# Side chains at the interface of a minibinder and a DUF4142 protein

The target is a DUF4142 domain-containing protein from Hymenobacteraceae.

Target sequence: MKNYLFYLLFAAGASLAAGCGNSSDSTSVDAAGKHNENLLESTGKDEKAGWFVAKAASAGLFEVELGRLASSKAVDPRVKKYGQMMLDHHTQTNAQLKQTADLKNLMVPTTMGKDHQETYNEIMSKSGAAFDKAYIEAMVKDHKDVIHEFEEMAEEGKDMEIKNFVTKTLPTLRAHLTQAEQLEEQLEELQAN

Starting binder sequence: MVMKMVVKTLKDNIATAKIDYRFLGDIIEEAEDLIERARSEGSVTLEEAERVLYRLKSLQEAAEIQLRMFRQMLEWLREDEEARR

The predicted pose of the binder on its target:
Amino acid sequence: MKNYLFYLLFAAGASLAAGCGNSSDSTSVDAAGKHNENLLESTGKDEKAGWFVAKAASAGLFEVELGRLASSKAVDPRVKKYGQMMLDHHTQTNAQLKQTADLKNLMVPTTMGKDHQETYNEIMSKSGAAFDKAYIEAMVKDHKDVIHEFEEMAEEGKDMEIKNFVTKTLPTLRAHLTQAEQLEEQLEELQAN
Amino acid sequence: MVMKMVVKTLKDNIATAKIDYRFLGDIIEEAEDLIERARSEGSVTLEEAERVLYRLKSLQEAAEIQLRMFRQMLEWLREDEEARR
């Protein structure tokens, strides 16, 4: 009945306090997002940027860890290569996001969010062709979601540093999505034969 | 099928170009504000000037990636045409 995640957070060295009043039960993403929201609200700035940074960093951590997993675990050589590219490119993009966040005194999480962790665990539990398929499907979905949020920030955001980051990064994210979609189709063709 | 993928990729590239065009407008406004402050106050900081340059370099990097994507599309279309012969 108790949430398994609650015990993992306390096993990671968090003090035992009632979870309802203790920030040790919060994800790194929630802590960063709440900090950033409060900072931007108190200074009359665009508070949407704070949660954007926290969520974008979670997606970047997710991309890196899944890319690392796929580079070793995938069975299709094209999926392995895609995984290596995700590891390399999103490691770079994460550093650029961190640099941008630092200029604005915004926090980034150090661990991916709950939904990302759950998806990672589901994909890690698979093997063979099922792993390859699940990985590529997750890459298609994740990049679509991230591109949508980046487009909104580029068009509606007010912070020039954050707009600079999203504008610079969008072409790479579109290339990643296009490649994932091509791989998804190729994997389906092998299955049909 | 090839044509559907080409149309989708071209639509995505148009969306990127619109974002880049608007951001260039924002950079121009920042530069104009910087020049006006220099005229009215007598100086601006080196940091402010470098910030404008940094944003222009970011657009140059985005354009370079865009050019590579277009070249890759052309190569794919050439290979597809030859495979169909």
């Amino acid at each position: 009945m108790k949430n398994y995640l609650f015990y993992l957070l306390f096993a990671a060295g968090a003090s035992l306090a009632a979870g309802c009043g203790n920030s040790s039960d919060s994800t790194s993403v929630d802590a960063a997002g709440k900090h950033n929201e409060n900072l931007l609200e108190s200074t009359g700035k665009d508070e949407k940027a704070g949660w954007f940074v926290a969520k974008a960093a979670s997606a970047g951590l997710f991309e890196v860890e899944l890319g690392r997993l796929a580079s070793s675990k995938a069975v299709d050589p094209r999926v392995k290569k895609y995984g290596q590219m995700m590891l390399d490119h999103h490691t770079q993009t994460n550093a650029q996001l961190k640099q941008t966040a630092d200029l604005k005194n915004l926090m980034v999480p150090t661990t991916m969010g709950k939904d990302h962790q759950e998806t990672y665990n589901e994909i890690m539990s698979k093997s063979g062709a099922a792993f390859d398929k699940a990985y590529i499907e997750a890459m298609v979905k994740d990049h679509k979601d991230v591109i949508h949020e980046f487009e909104e920030m580029a068009e509606e955001g007010k912070d020039m540093e954050i707009k600079n980051f999203v504008t610079k990064t969008l072409p790479t994210l579109r290339a990643h999505l296009t490649q994932a979609e091509q791989l998804e189709e190729q994997l389906e063709e092998l299955q049909a034969n | 099928m090839v044509m559907k993928m080409v149309v989708k990729t071209l639509k995505d590239n148009i969306a990127t170009a619109k974002i880049d065009y608007r951001f260039l407008g924002d950079i121009i406004e920042e530069a104009e504000d910087l020049i006006e402050r220099a005229r009215s106050e007598g100086s601006v900081t080196l940091e402010e000037a470098e910030r404008v340059l940094y944003r222009l370099k970011s657009l140059q990097e985005a354009a370079e990636i865009q050019l590579r994507m277009f070249r890759q599309m052309l190569e794919w279309l050439r290979e597809d045409e030859e495979a169909r012969r």

All structures and all gains or losses in binding described here are computed, and none has been checked by experiment.

## The target stretch from T167 to E185

The first candidate carries two binder mutations, K8->E and Q66->F. In the starting design, which is the first template, K8 on the first helix forms a salt bridge with target E181, and Q66 on the second helix grazes target P171. Computed binding goes down sharply, and no reliable bound arrangement emerges. A glutamate facing E181 would turn attraction into repulsion, although F66 may share the blame.

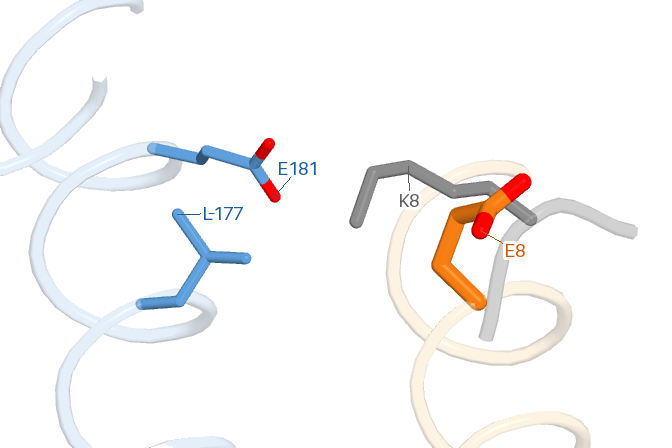
K8->E beside target L177 and E181, with the old side chain in gray, the new one in orange and target residues in blue. The close-ups each come from a single predicted structure, whose polar contacts are dashed; only those that persist from model to model count as bonds in the text.

A15->F puts an aromatic ring on the first helix, where alanine only brushes target R174. This candidate scores far below the template and cannot be placed on the target with confidence. The site probably lacks room for the ring.

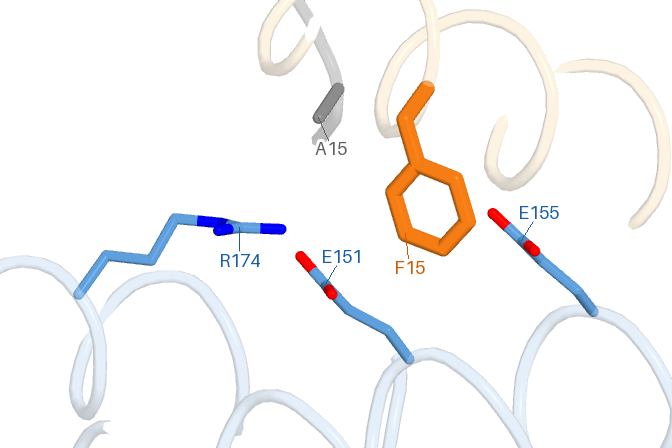
A15->F laid onto the template's pose, with target E151, E155 and R174.

Next, D12->S and I27->V shorten two side chains of the first helix. D12 rests against target R174, while I27 just reaches target M160. The pair is predicted to destabilize the complex severely, leaving the binder's position uncertain. Losing a negative charge beside the arginine is a plausible cause, but this candidate cannot separate the two mutations.

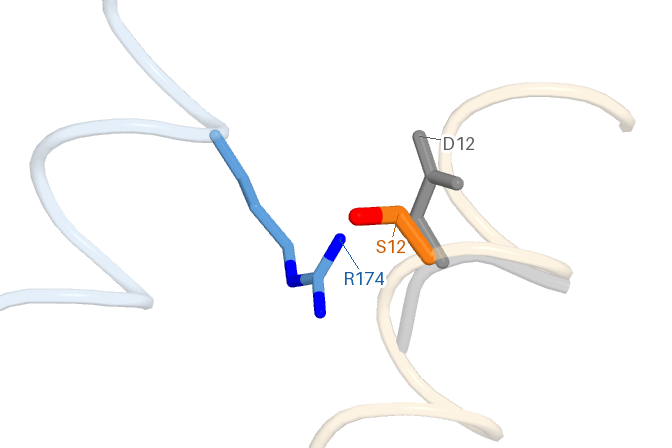
D12->S overlaid on the template's pose, next to target R174.

On the second helix, L59->H and A62->D replace two nonpolar residues, a leucine that skims target T167 and an alanine that lies against target P171. The modelled interaction gets weaker. The binder adopts a different pose, with hydrogen bonds from H59 to target K168 and from D62 to target Q96. A carboxylate may be poorly suited to the nonpolar proline ring, and the new hydrogen bonds apparently do not make up for the rearrangement.

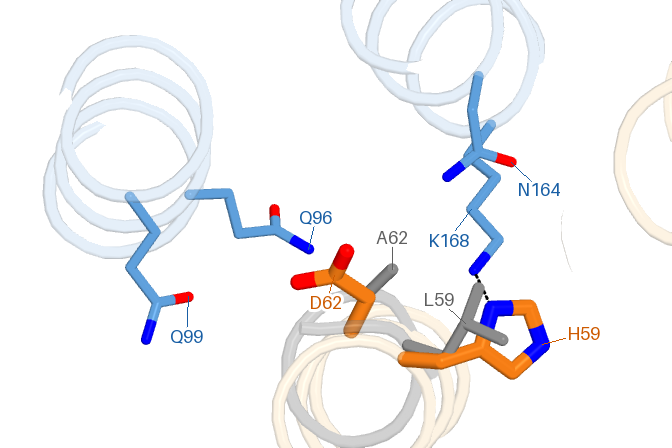
A62->D and L59->H with target Q96, Q99, N164 and K168, the old binder laid onto the new pose.

A15->L tries a flexible aliphatic side chain in place of the alanine near target R174. The candidate is predicted to bind much worse, and its docking is unresolved. Since leucine and phenylalanine fare alike, bulk seems a likelier problem than aromatic character.

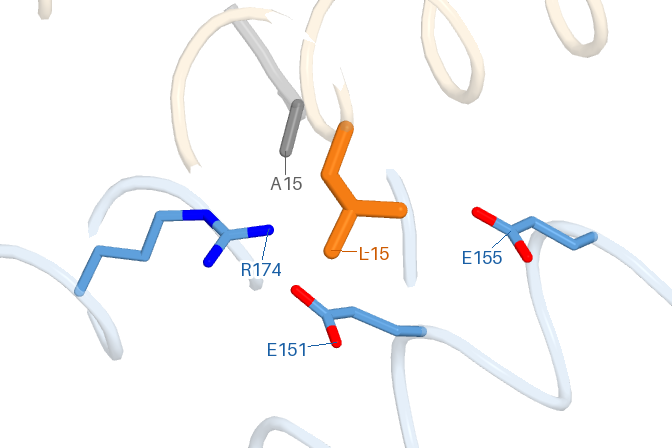
A15->L placed on the template's pose among target E151, E155 and R174.

M1->Y changes the loop residue at the binder's N terminus, which leans on target E185. Computed binding drops steeply. There is no trustworthy pose to inspect, and the original contact does not explain so large an effect.

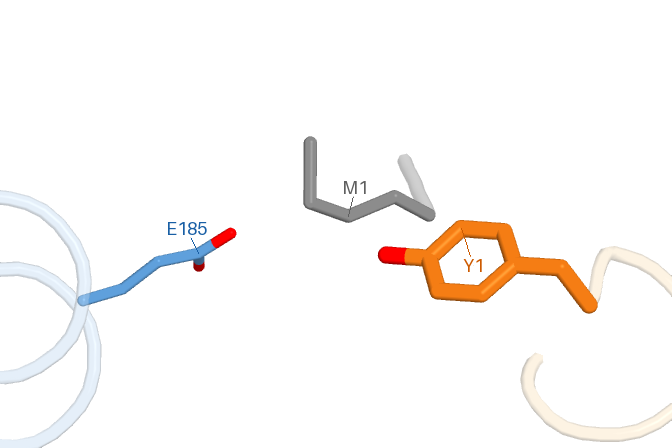
M1->Y superimposed on the template's pose, beside target E185.

D12->Q and R22->D alter two charges on the first helix, where D12 meets target R174 and R22 lightly touches target E155. Together they score below the template. The pose changes, with Q12 still against R174 and D22 in faint contact with target M160. Glutamine keeps the contact without the complementary charge, and an aspartate at position 22 could be repelled by E155, so either mutation may contribute.

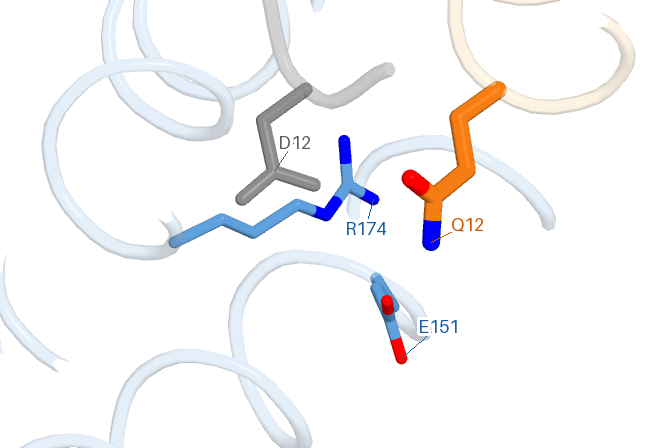
D12->Q with target E151 and R174, the old binder overlaid on the new pose.

D12->K, made alone, reverses the charge of the aspartate next to target R174. The modelled interaction becomes far weaker, and no convincing complex forms. Repulsion between lysine and arginine is the likely reason.

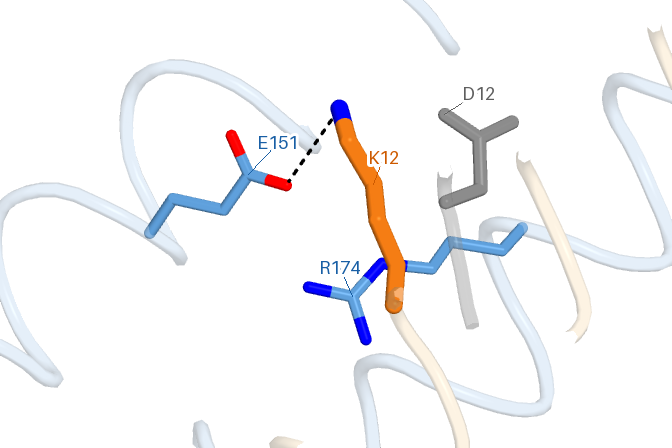
D12->K near target E151 and R174.

D12->S, now without a second mutation, offers target R174 a small neutral neighbor in place of the aspartate. It is predicted to destabilize the complex greatly, again with no dependable pose. Serine is thus enough to cause a large loss without I27->V. Every replacement tried at position 12 removes the negative charge, which suggests that this charge matters.

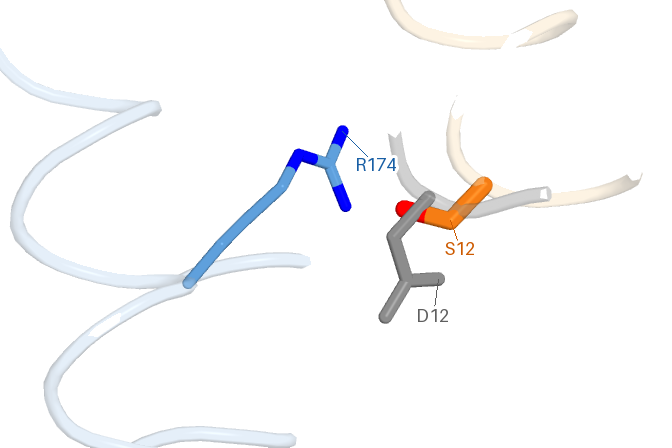
The single mutation D12->S laid onto the template's pose, with target R174.

## Around target M160 and N164

F23->T comes paired with E30->L, both on the first helix. F23 nestles among target M160, K163, N164 and T167, whereas E30 only grazes M160. Computed binding goes down a long way, and the binder finds no well-defined position. Threonine probably cannot cover the surface that the ring does, though a cost from L30 cannot be excluded.

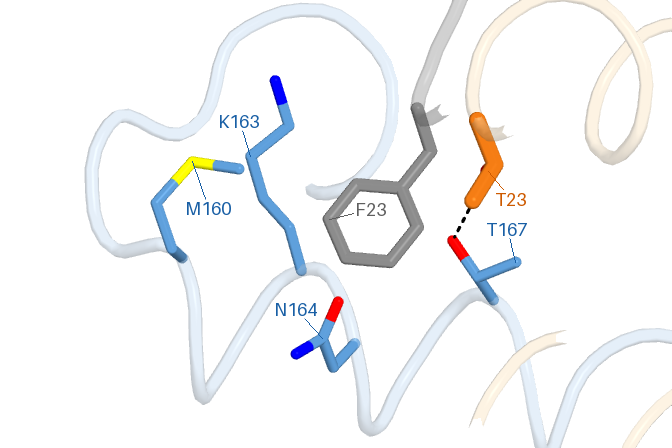
F23->T with target M160, K163, N164 and T167.

F23->Q exchanges the ring in that same patch for a polar side chain longer than threonine. The candidate scores far below the template, with its placement in doubt. This single mutation shows that position 23 is sensitive in its own right. A broad hydrophobic face likely suits the target's methionine and the nonpolar parts of its lysine and threonine better than an amide does.

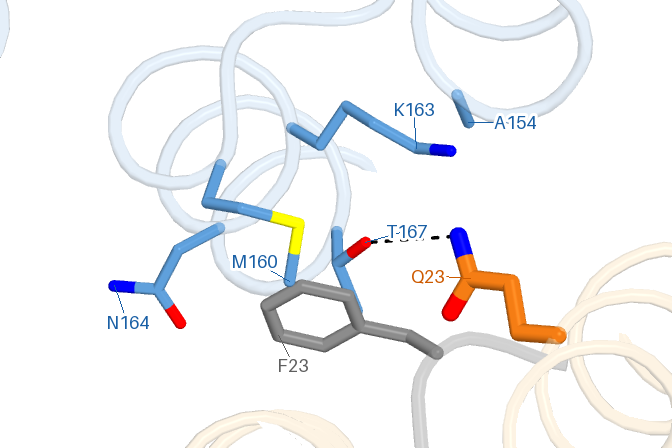
F23->Q surrounded by target A154, M160, K163, N164 and T167.

A15->W and S58->Q enlarge one residue on each helix. A15 sits at the edge of target R174, and S58 hydrogen-bonds to target N164 while touching K168. This candidate is predicted to bind far worse and yields no credible bound structure. Crowding by tryptophan would agree with the other mutations at position 15, and glutamine may also be too long to keep the serine's hydrogen bond.

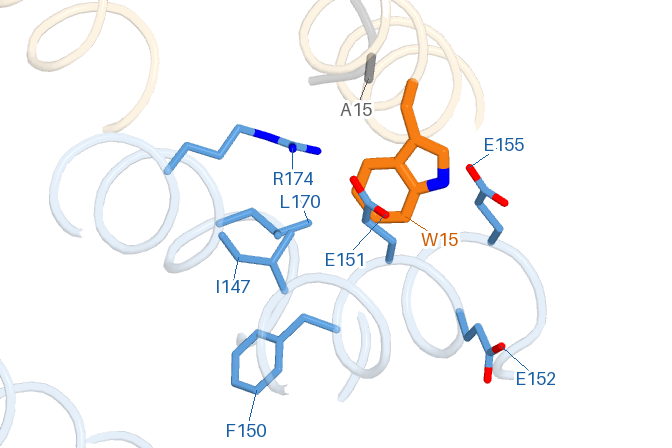
A15->W set onto the template's pose, with target I147, F150, E151, E152, E155, L170 and R174.

## The binder's second helix

R68->A trims an arginine that has no lasting contact with the target. Computed binding goes up, and this candidate becomes the template. A68 makes no steady contact either, so the contacts do not explain the gain. Alanine favors helices, which makes an indirect effect on the binder's shape possible.

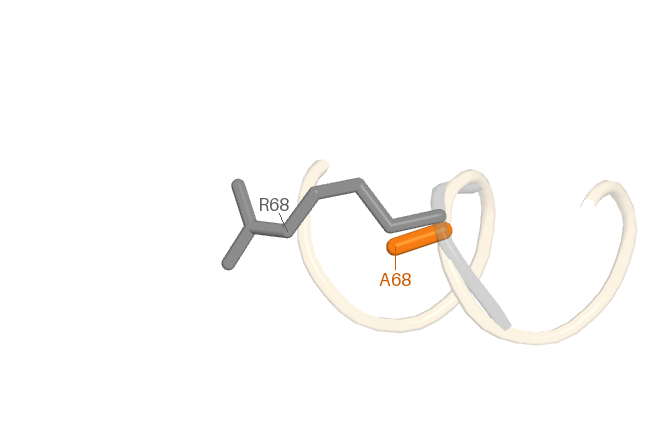
R68->A with the old binder laid onto the new pose and no target residue close enough to draw.

E50->Y and E61->Y swap two glutamates for tyrosines. E50 has no regular partner on the target, but E61 forms a salt bridge with target K168. The modelled interaction gets much weaker than the new template's, and the pose becomes unreliable. Loss of the salt bridge is the simplest explanation, although neither mutation is tested alone.

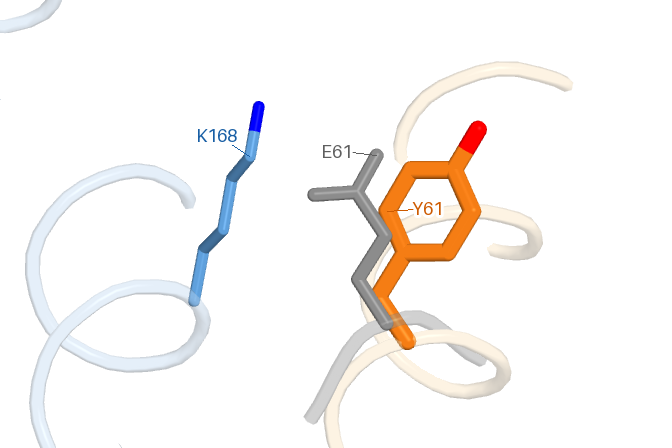
E61->Y overlaid on the template's pose, beside target K168.

A62->G and I65->V each remove one carbon. In the template, both residues lie against target P171, and I65 also reaches target T172. The pair is predicted to stabilize the complex and is carried forward with R68->A. V65 stays on P171, while G62 only brushes target K168 and P171. Smaller side chains may let the helix settle more comfortably over the proline, but the contacts show no obvious gain, and neither mutation can be credited separately.

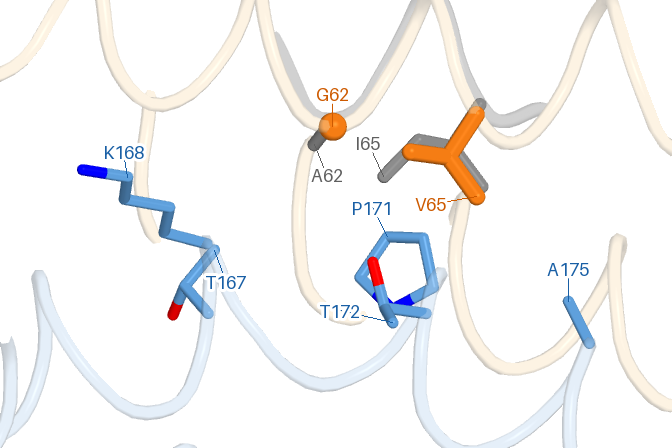
I65->V and A62->G facing target T167, K168, P171, T172 and A175.

Farther along the helix are M69->Y and W76->Y. In the template, M69 touches target A175 and T178, and W76 covers target T178 and Q182. The candidate scores below the template and is set aside. Y69 contacts T178 and hydrogen-bonds to it but gives up A175, and Y76 has no persistent target contact. The lost packing probably outweighs the added hydrogen bond.

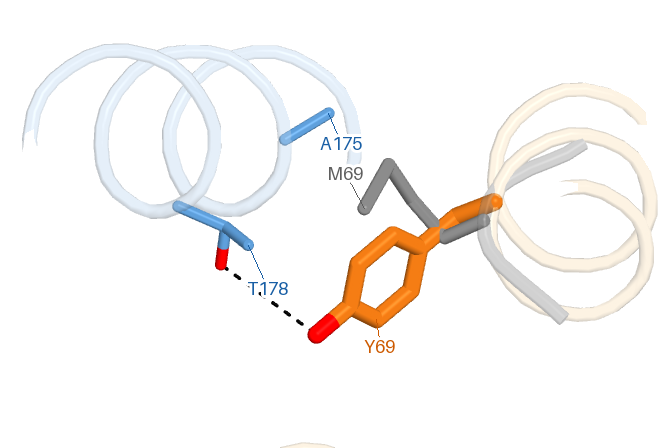
M69->Y next to target A175 and T178.

## The first helix near target T167 and L170

D20->M is combined with I27->V. In the current template, D20 skims target T167 and I27 has no consistent contact with the target. The modelled interaction gets stronger, so both mutations join the template. M20 now rests on T167, and V27 lightly touches target M160. Elsewhere, binder D12 gains a salt bridge with target R174 and binder T16 gains contact with target L170, while binder Y54 loses contact with target N164. Methionine plausibly suits the threonine's methyl group better than a charged aspartate does, though its share of the gain is not isolated.

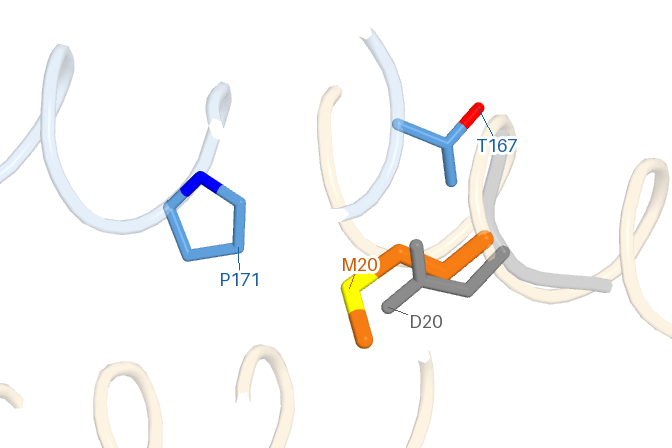
D20->M with target T167 and P171.

I19->V shortens an isoleucine that contacts target E151, E155 and L170. Computed binding is essentially unchanged, and the template keeps I19. V19 retains only the L170 contact, and binder Y54 returns to target N164. The hydrophobic contact with leucine may be the part that counts, or the regained contact may offset a small loss.

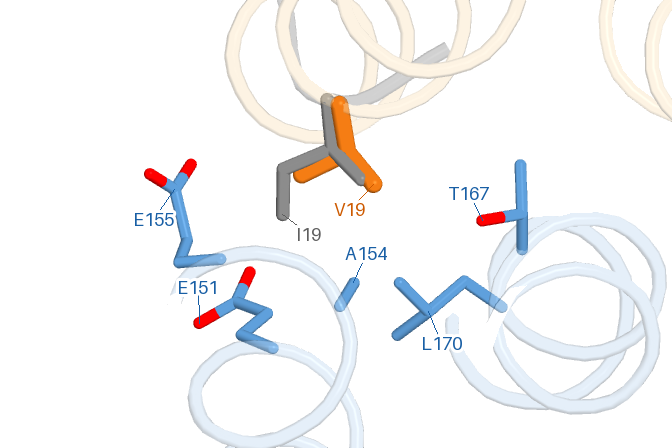
I19->V among target E151, A154, E155, T167 and L170.

## The whole interface

The best design of the series differs from the start by D20->M, I27->V, A62->G, I65->V and R68->A. It is predicted to bind far better than the starting binder, and its interface is modelled with confidence.

Final binder sequence: MVMKMVVKTLKDNIATAKIMYRFLGDVIEEAEDLIERARSEGSVTLEEAERVLYRLKSLQEGAEVQLAMFRQMLEWLREDEEARR

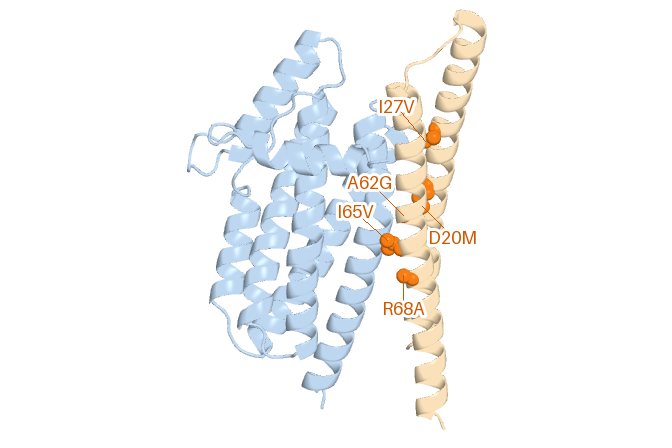
The whole final complex, with the target in pale blue, the binder in pale orange and the side chains that differ from the start as orange spheres.

The predictions favor two helices that combine hydrophobic packing with matched charges. On the binder's first helix, they favor phenylalanine at position 23 against target M160, K163, N164 and T167, with methionine at 20 on T167 and either isoleucine or valine at 19 on target L170. Binder D12 and T16 hold target R174 through a salt bridge and a hydrogen bond. Binder K8, R22 and D26 pair with target E181, E155 and K163, respectively.

On the second helix, binder R55 and E61 pair with target E161 and K168, and binder S58 hydrogen-bonds to target N164. The preferred design has compact, uncharged residues at 62 and 65 over target P171, followed by the larger hydrophobic M69 and W76 across target A175, T178 and Q182. The evidence is firmest at binder positions 12, 15 and 23, each probed by single mutations, whereas the roles of T16, D26 and R55 rest on modelled contacts alone.

The predictions argue against bulk at binder position 15, a neutral or positive residue at 12, a polar replacement for F23 and tyrosine at position 1. With less certainty, because those mutations come in pairs, they also disfavor breaking the salt bridges of K8 and E61, placing an acid at 62, and exchanging M69 and W76 for tyrosines.